Nanobody variants against a Crp/Fnr family transcriptional regulator

The site on this Crp/Fnr family transcriptional regulator poses a problem in polar chemistry. A strand and the loop after it expose backbone groups among closely spaced acidic and basic side chains, so a binder has to replace their bound water with suitable partners while accommodating both signs of charge. Every structure and binding outcome described here is computed, and none is measured.

Target sequence: MVENQSQDLELRRVYLFAGLDDVQLDQVKRGLRVLRLAESERLFDHGQAAERFFLVRSGQIKLYRLSTGGAEKVIEIIQPGQTFAEAVVFMERQVYPVSAQALSPTELWSFENRAFLALLRQSSDTCFRLMADMSMRLHAHINEINGLTLQNATLRLVGFLVRQMAEHGSADGRLELPAAKNVIASRLSVQPETLSRILHNLSADGVITVQGRMIQIHDLERLQGYLD

Starting nanobody: QVQLVESGGALVQPGGSLRLSCAASGFTVSDYNMRWYRQAPGKEREWVAGIIAEIGTTSYEDSVEGRFTISRDDARNTVYLQMNSLKPEDTAVYYCAAEDTSDSYRSTIYWGQGTQVTVSS

Predicted structure:
Amino acid sequence: MVENQSQDLELRRVYLFAGLDDVQLDQVKRGLRVLRLAESERLFDHGQAAERFFLVRSGQIKLYRLSTGGAEKVIEIIQPGQTFAEAVVFMERQVYPVSAQALSPTELWSFENRAFLALLRQSSDTCFRLMADMSMRLHAHINEINGLTLQNATLRLVGFLVRQMAEHGSADGRLELPAAKNVIASRLSVQPETLSRILHNLSADGVITVQGRMIQIHDLERLQGYLD
Amino acid sequence: QVQLVESGGALVQPGGSLRLSCAASGFTVSDYNMRWYRQAPGKEREWVAGIIAEIGTTSYEDSVEGRFTISRDDARNTVYLQMNSLKPEDTAVYYCAAEDTSDSYRSTIYWGQGTQVTVSS
């Protein structure tokens, strides 16, 4: 068996187990198995009966589907500290919806679906704690998406400005926007407020100056760097 | 205490078939990752096939996939490698290996002594 002190600390970092008491954690540990995969070894195939879910301890797992021609569609690459296949625990059909393969020498902890479900069925308090943790994680992901949405909008606006500069810009870095800002925001699929925020940020960074529909690009190389 | 004994290696003609056996003692084969390796003269030992502990998913090196089949007989505590459509390049000493999966911080690999497979006309 694995050493209890280090194992317990790592188990409690898994969001599914964070709210378990010591007795419940011991129940999970009874079904815990260590699996080690060589590079390229498959863990499970799409459609295979799903009795276990996993935590990556080291290495990497590729989750993928195969087309009828054998081409892979990579769904996700799972890093150390992340779980995978845990959603199947809650599904009525107990099959893996994707295939899994090690990309490098990989160590996993493997957990029994049935044991975890039995544990949840016996304690509504544990279920509510898990639901609370899942809700907090959802909120954190929503906040992250909002940040990426602004970053993506910045990329679209900068790409537009670089194109306009190449087509209609003057040698001294001056550019007239071809339409009002609300029209440009619509063309780029961003809200006008978001477009204004991005122009302000580029201006504050010293990359451009905005005067109505006129834009002075001070540092085209820095502006183009946003596209990297 | 842990022992692996391979058998079934032989001289066969190209296109022939062989079945290798790996009889295990001192542990239960379904509790360990069981793998076959081979080593041709002057080459490094290379992984051929594996069957992972408990779940039993099988994997194969590209050059043998479709020709070789690894299987596990829990009642006899034995792992097999069925080798079909054998080619001269399959000539090697074949080793059974068992990986102890009980220690998350250390792994121990136990090796058999090997069995010689020769494919030639």

Numbering is sequential along each chain and follows no antibody scheme. In the starting model, CDR1 and CDR3 meet the target strand around R36, while CDR2 lies along the target loop from E41 to L43. Each mutant is made from the best nanobody so far, the parent, and compared with it.

1. S59E is predicted to bind far worse. In the parent, S59 of CDR2 rests against target E41 and hydrogen bonds to the backbone of target R42, whereas the mutant cannot be placed reliably. Glutamate is longer and brings a negative charge next to an acidic residue, so size and repulsion are both plausible causes.

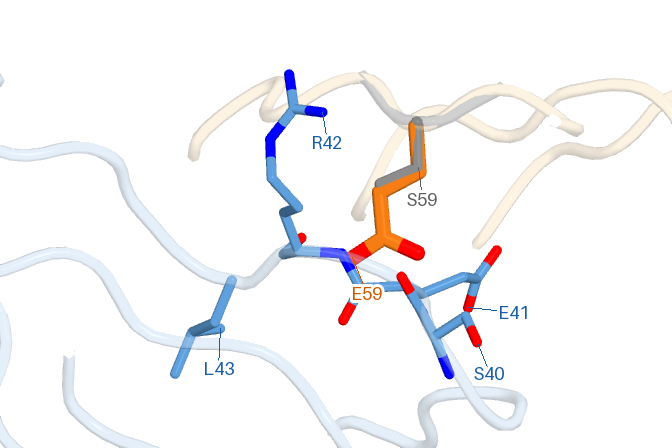
S59E laid onto the parent's pose, with the old side chain gray, the new one orange and target S40, E41, R42 and L43 blue. Dashes in these pictures mark polar contacts in a single prediction; some don't hold up in repeat predictions, and the text doesn't count them.

2. N33Y is expected to hurt, and the starting design remains the parent. N33 of CDR1 makes a hydrogen bond to the backbone of target R36. With tyrosine the binding pose becomes uncertain, perhaps because the ring cannot fit where a small amide approaches the strand.

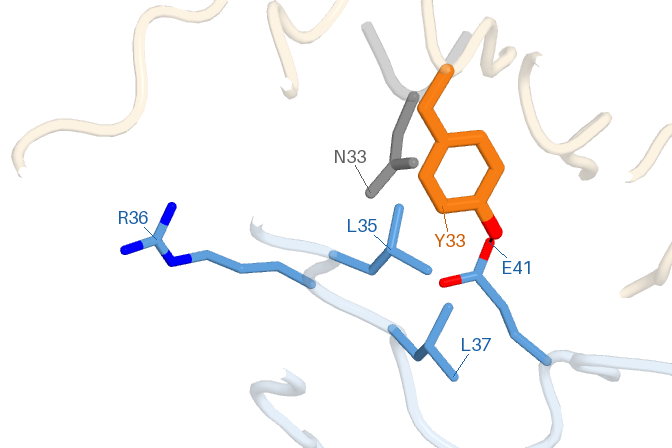
N33Y beside target L35, R36, L37 and E41.

3. R35K raises predicted affinity, and this mutant becomes the parent. At this CDR1 position, lysine keeps arginine's hydrogen bond to the target R36 backbone and its salt bridge with target E41, though not its packing against E41. Elsewhere, binder W47 gains contact with target A38, binder S59 with target R42, and binder E54 pairs with target R52. Binder I52 leaves target L37, binder E65 loses its salt bridge to target R42, and binder T101 loses its hydrogen bond to the target V34 backbone. The smaller cationic group may let the whole interface settle differently.

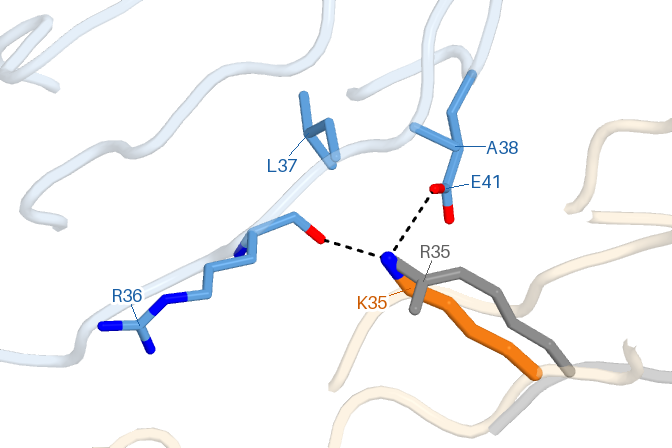
R35K beside target R36, L37, A38 and E41.

4. With S59Y, predicted affinity is much lower. The parent's serine now touches both target E41 and R42 while bonding to the R42 backbone. The mutant has no dependable pose, which suggests that a hydroxyl carried on a large ring cannot do the same job in this space.

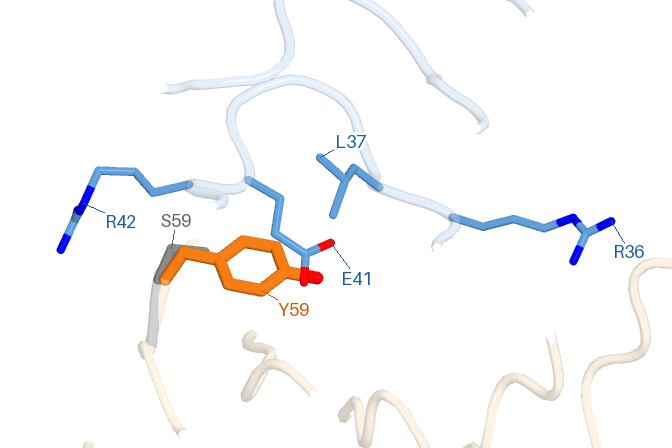
S59Y laid onto the parent's pose, near target R36, L37, E41 and R42.

5. T101D is predicted to be very harmful. T101 of CDR3 lies against target V34 and L35, and the aspartate mutant yields no convincing complex. The substitution removes a methyl group and puts a carboxylate beside hydrophobic residues, where little is likely to repay the cost of stripping away its water.

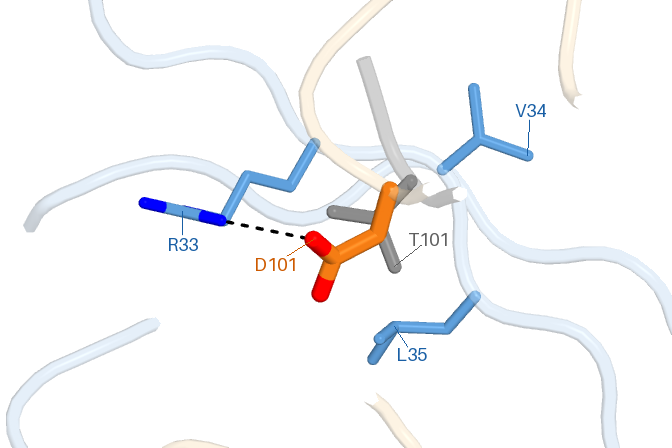
T101D beside target R33, V34 and L35.

6. S104E is predicted to bind worse and is not kept. S104 of CDR3 only grazes target Q7 and V34, whereas glutamate rests against Q7 and hydrogen bonds to it through its own backbone. Binder S107 also gains contact with target R36, but binder I52 leaves target E41 and binder R106 loses its salt bridge to target E3. The local gain may come at the price of a poorer fit elsewhere.

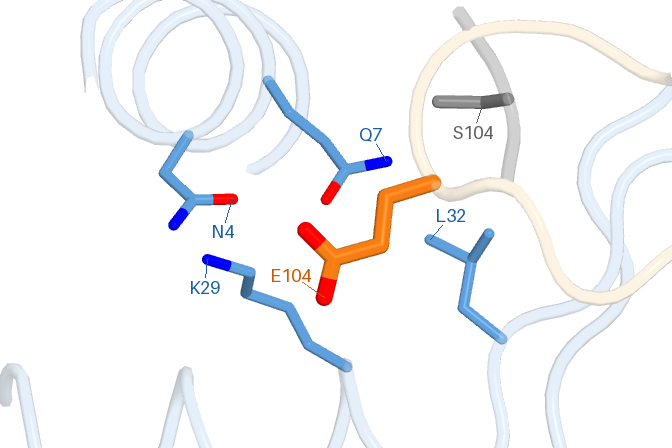
S104E with the parent laid onto the mutant's pose, near target N4, Q7, K29 and L32.

7. S59A is expected to hurt badly. Alanine removes only the hydroxyl from the residue that contacts target E41 and bonds to the target R42 backbone, yet the nanobody can no longer be positioned with confidence. Neither bulk nor charge can be blamed here, so the hydrogen bond itself is probably important.

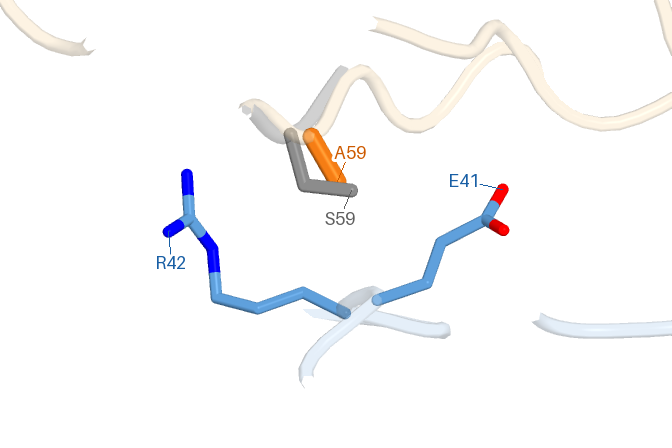
S59A beside target E41 and R42.

8. K35M lowers predicted affinity sharply. Methionine has roughly the shape of lysine, but it can neither form the salt bridge to target E41 nor donate a hydrogen bond to the target R36 backbone. No trustworthy pose emerges, which points to the charged tip as the useful part of this side chain.

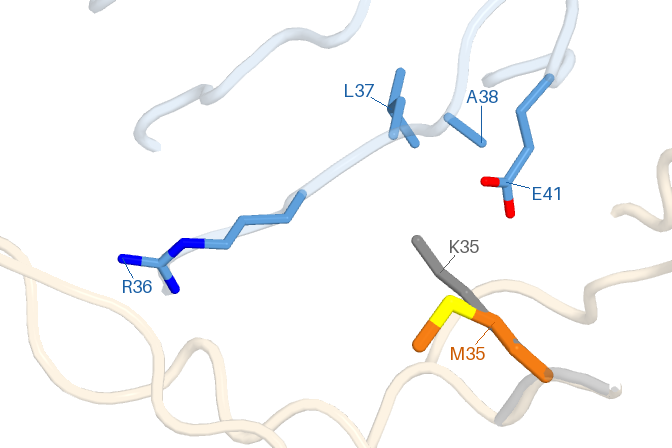
K35M laid onto the parent's pose, near target R36, L37, A38 and E41.

9. T57D is predicted to bind far worse. T57 of CDR2 nestles among target R42, L43 and F44, with hydrogen bonds to the L43 backbone and to target Q48. The mutant's placement is unresolved. Aspartate lacks both the methyl group and the hydroxyl donor, and its charge is probably costly in such close quarters.

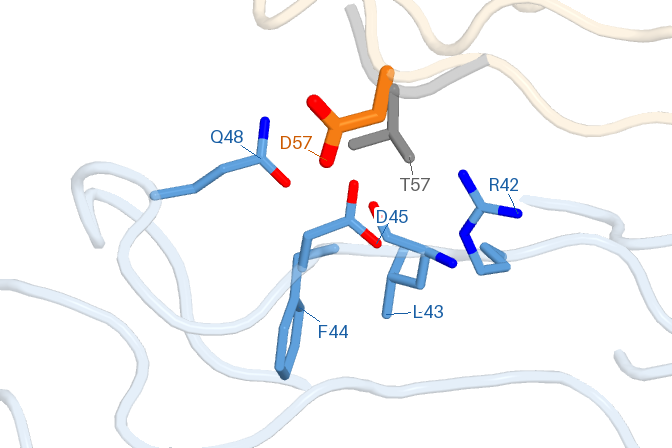
T57D laid onto the parent's pose, near target R42, L43, F44, D45 and Q48.

10. R106H is predicted to be harmless but brings no gain, so the parent stays. The salt bridge from R106 of CDR3 to target E3 becomes a hydrogen bond from histidine to the same residue. A polar contact appears to be enough at this helix near the target's N terminus.

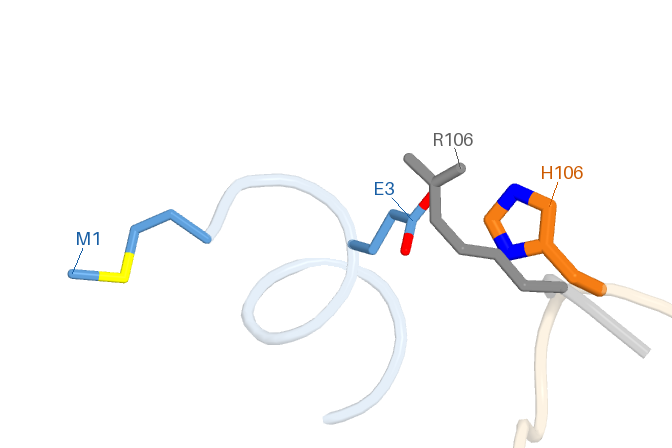
R106H beside target M1 and E3.

11. N33Y, now on the parent carrying R35K, is predicted to be very harmful. Here the asparagine makes only glancing contact with target L35 and R36, yet tyrosine again leaves the complex ill defined. With no steady hydrogen bond to lose this time, crowding by the ring is the likelier explanation for both results.

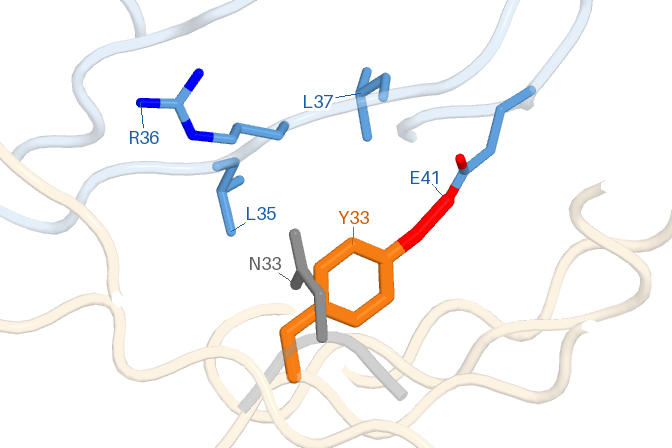
N33Y in the R35K background, beside target L35, R36, L37 and E41.

12. E99Q is predicted to bind better and is carried forward. E99 of CDR3 simply lies against target R36. Glutamine keeps that contact, reaches target L35 and adds a hydrogen bond to the R36 backbone. An acid might seem the natural partner for an arginine, but the parent shows no salt bridge here, and an amide can donate to a backbone carbonyl where a carboxylate cannot. That probably underlies the gain. Binder S104 also acquires hydrogen bonds to the backbone of target K29 and L32, and binder K35 now packs against target E41. Three contacts go: binder I52 with target E41, binder E54 with target R52, and binder T101 with target V34.

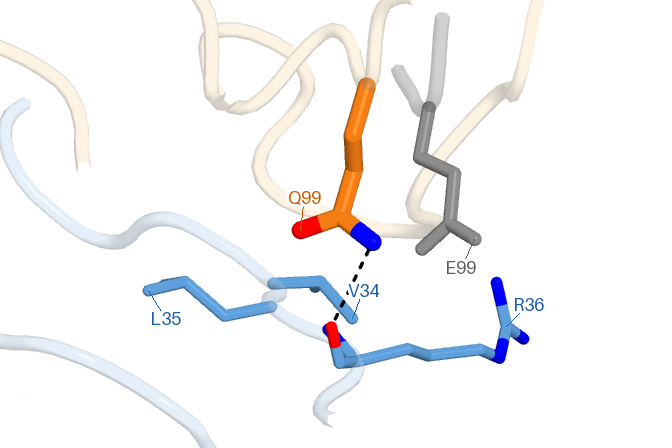
E99Q beside target V34, L35 and R36.

13. For T57R, predicted affinity is far lower. The parent's threonine still fits against target R42, L43 and F44 and bonds to target Q48, while the mutant has no credible docking arrangement. Arginine is probably too long and may be repelled by target R42. Since aspartate also fares poorly, the position seems to suit a compact, neutral side chain.

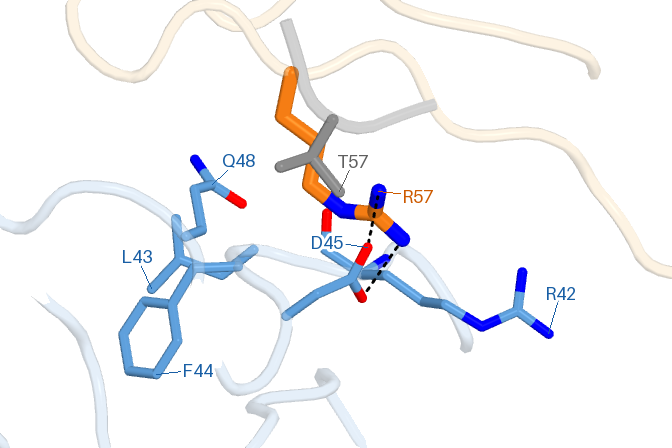
T57R beside target R42, L43, F44, D45 and Q48.

14. I109D is expected to help, and it joins the parent. I109 of CDR3 has no consistent contact with the target, whereas aspartate forms a salt bridge with target R36. Binder S107 trades a hydrogen bond from its backbone to target R36 for one from its side chain, and binder T101 regains contact with target V34. The likely benefit is a countercharge for an arginine whose backbone is already engaged.

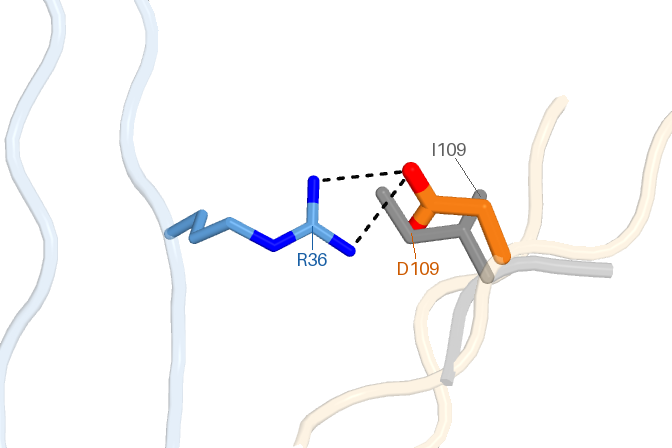
I109D beside target R36.

15. K35R, which restores the starting residue, is predicted to bind much worse. Arginine retains the hydrogen bond to the target R36 backbone and the salt bridge with target E41, losing only the packing against E41. The contacts do not explain so large a difference, particularly as lysine is also preferred in mutant 3, where arginine is the one with that packing.

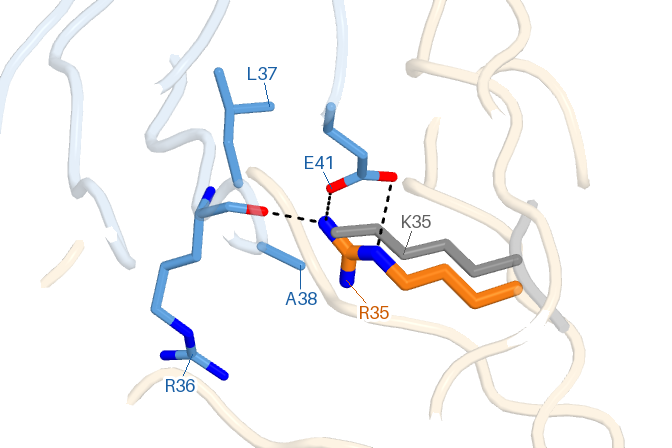
K35R beside target R36, L37, A38 and E41.

16. I55H is expected to hurt severely. At this CDR2 position both side chains lean on target Q48, and the only contact lost is the hydrogen bond from binder S104 to the target L32 backbone. A flat, polar ring may fit less well than a branched aliphatic group, but the contacts leave the size of the effect unexplained.

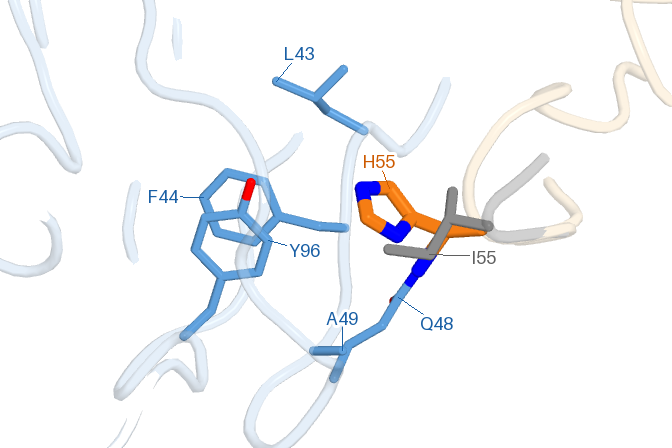
I55H beside target L43, F44, Q48, A49 and Y96.

17. S59R is predicted to be very harmful and is not kept. Serine contacts target E41 and R42 and bonds to the R42 backbone, whereas arginine gives no reliable model of the complex. A charge complementary to target E41 apparently cannot make up for losing a short hydroxyl side chain.

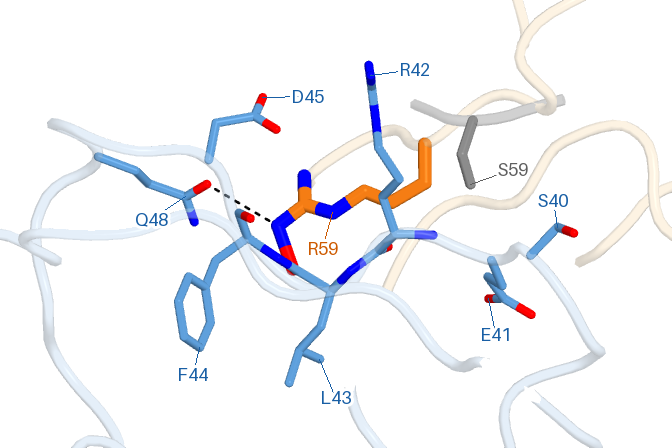
S59R beside the target loop from S40 to D45, together with target Q48.

The best design of the series is R35K+E99Q+I109D. It is predicted to bind far better than the starting nanobody, and its interface is modelled with confidence.

Final nanobody: QVQLVESGGALVQPGGSLRLSCAASGFTVSDYNMKWYRQAPGKEREWVAGIIAEIGTTSYEDSVEGRFTISRDDARNTVYLQMNSLKPEDTAVYYCAAQDTSDSYRSTDYWGQGTQVTVSS

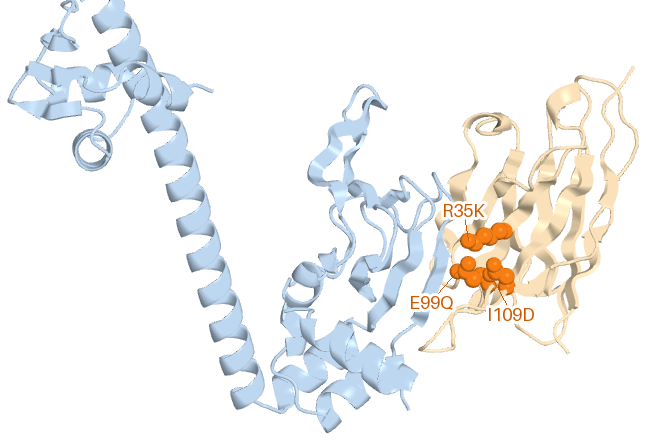
The whole final complex, with the target pale blue, the nanobody pale orange and the side chains of R35K+E99Q+I109D as orange spheres.

The predictions favor a binder that satisfies the target's exposed backbone and places countercharges precisely. Target R36 is the hub: binder K35 and Q99 hydrogen bond to its backbone, while binder S107 and D109 engage its side chain. That calls for an amide at binder position 99, an acid at 109 and lysine at 35, where it also pairs with target E41 and outperforms both arginine and methionine.

Along the target loop, the models prefer the small hydroxyl side chains of binder S59 and T57, with aliphatic I55 beside them. Binder T101 suits the hydrophobic stretch at target V34 and L35, while binder position 106 accepts arginine or histidine. The predictions argue against tyrosine at binder position 33, histidine at 55, either charge at 57, acids at 101 and 104, and any of the tested replacements for serine at 59, even alanine.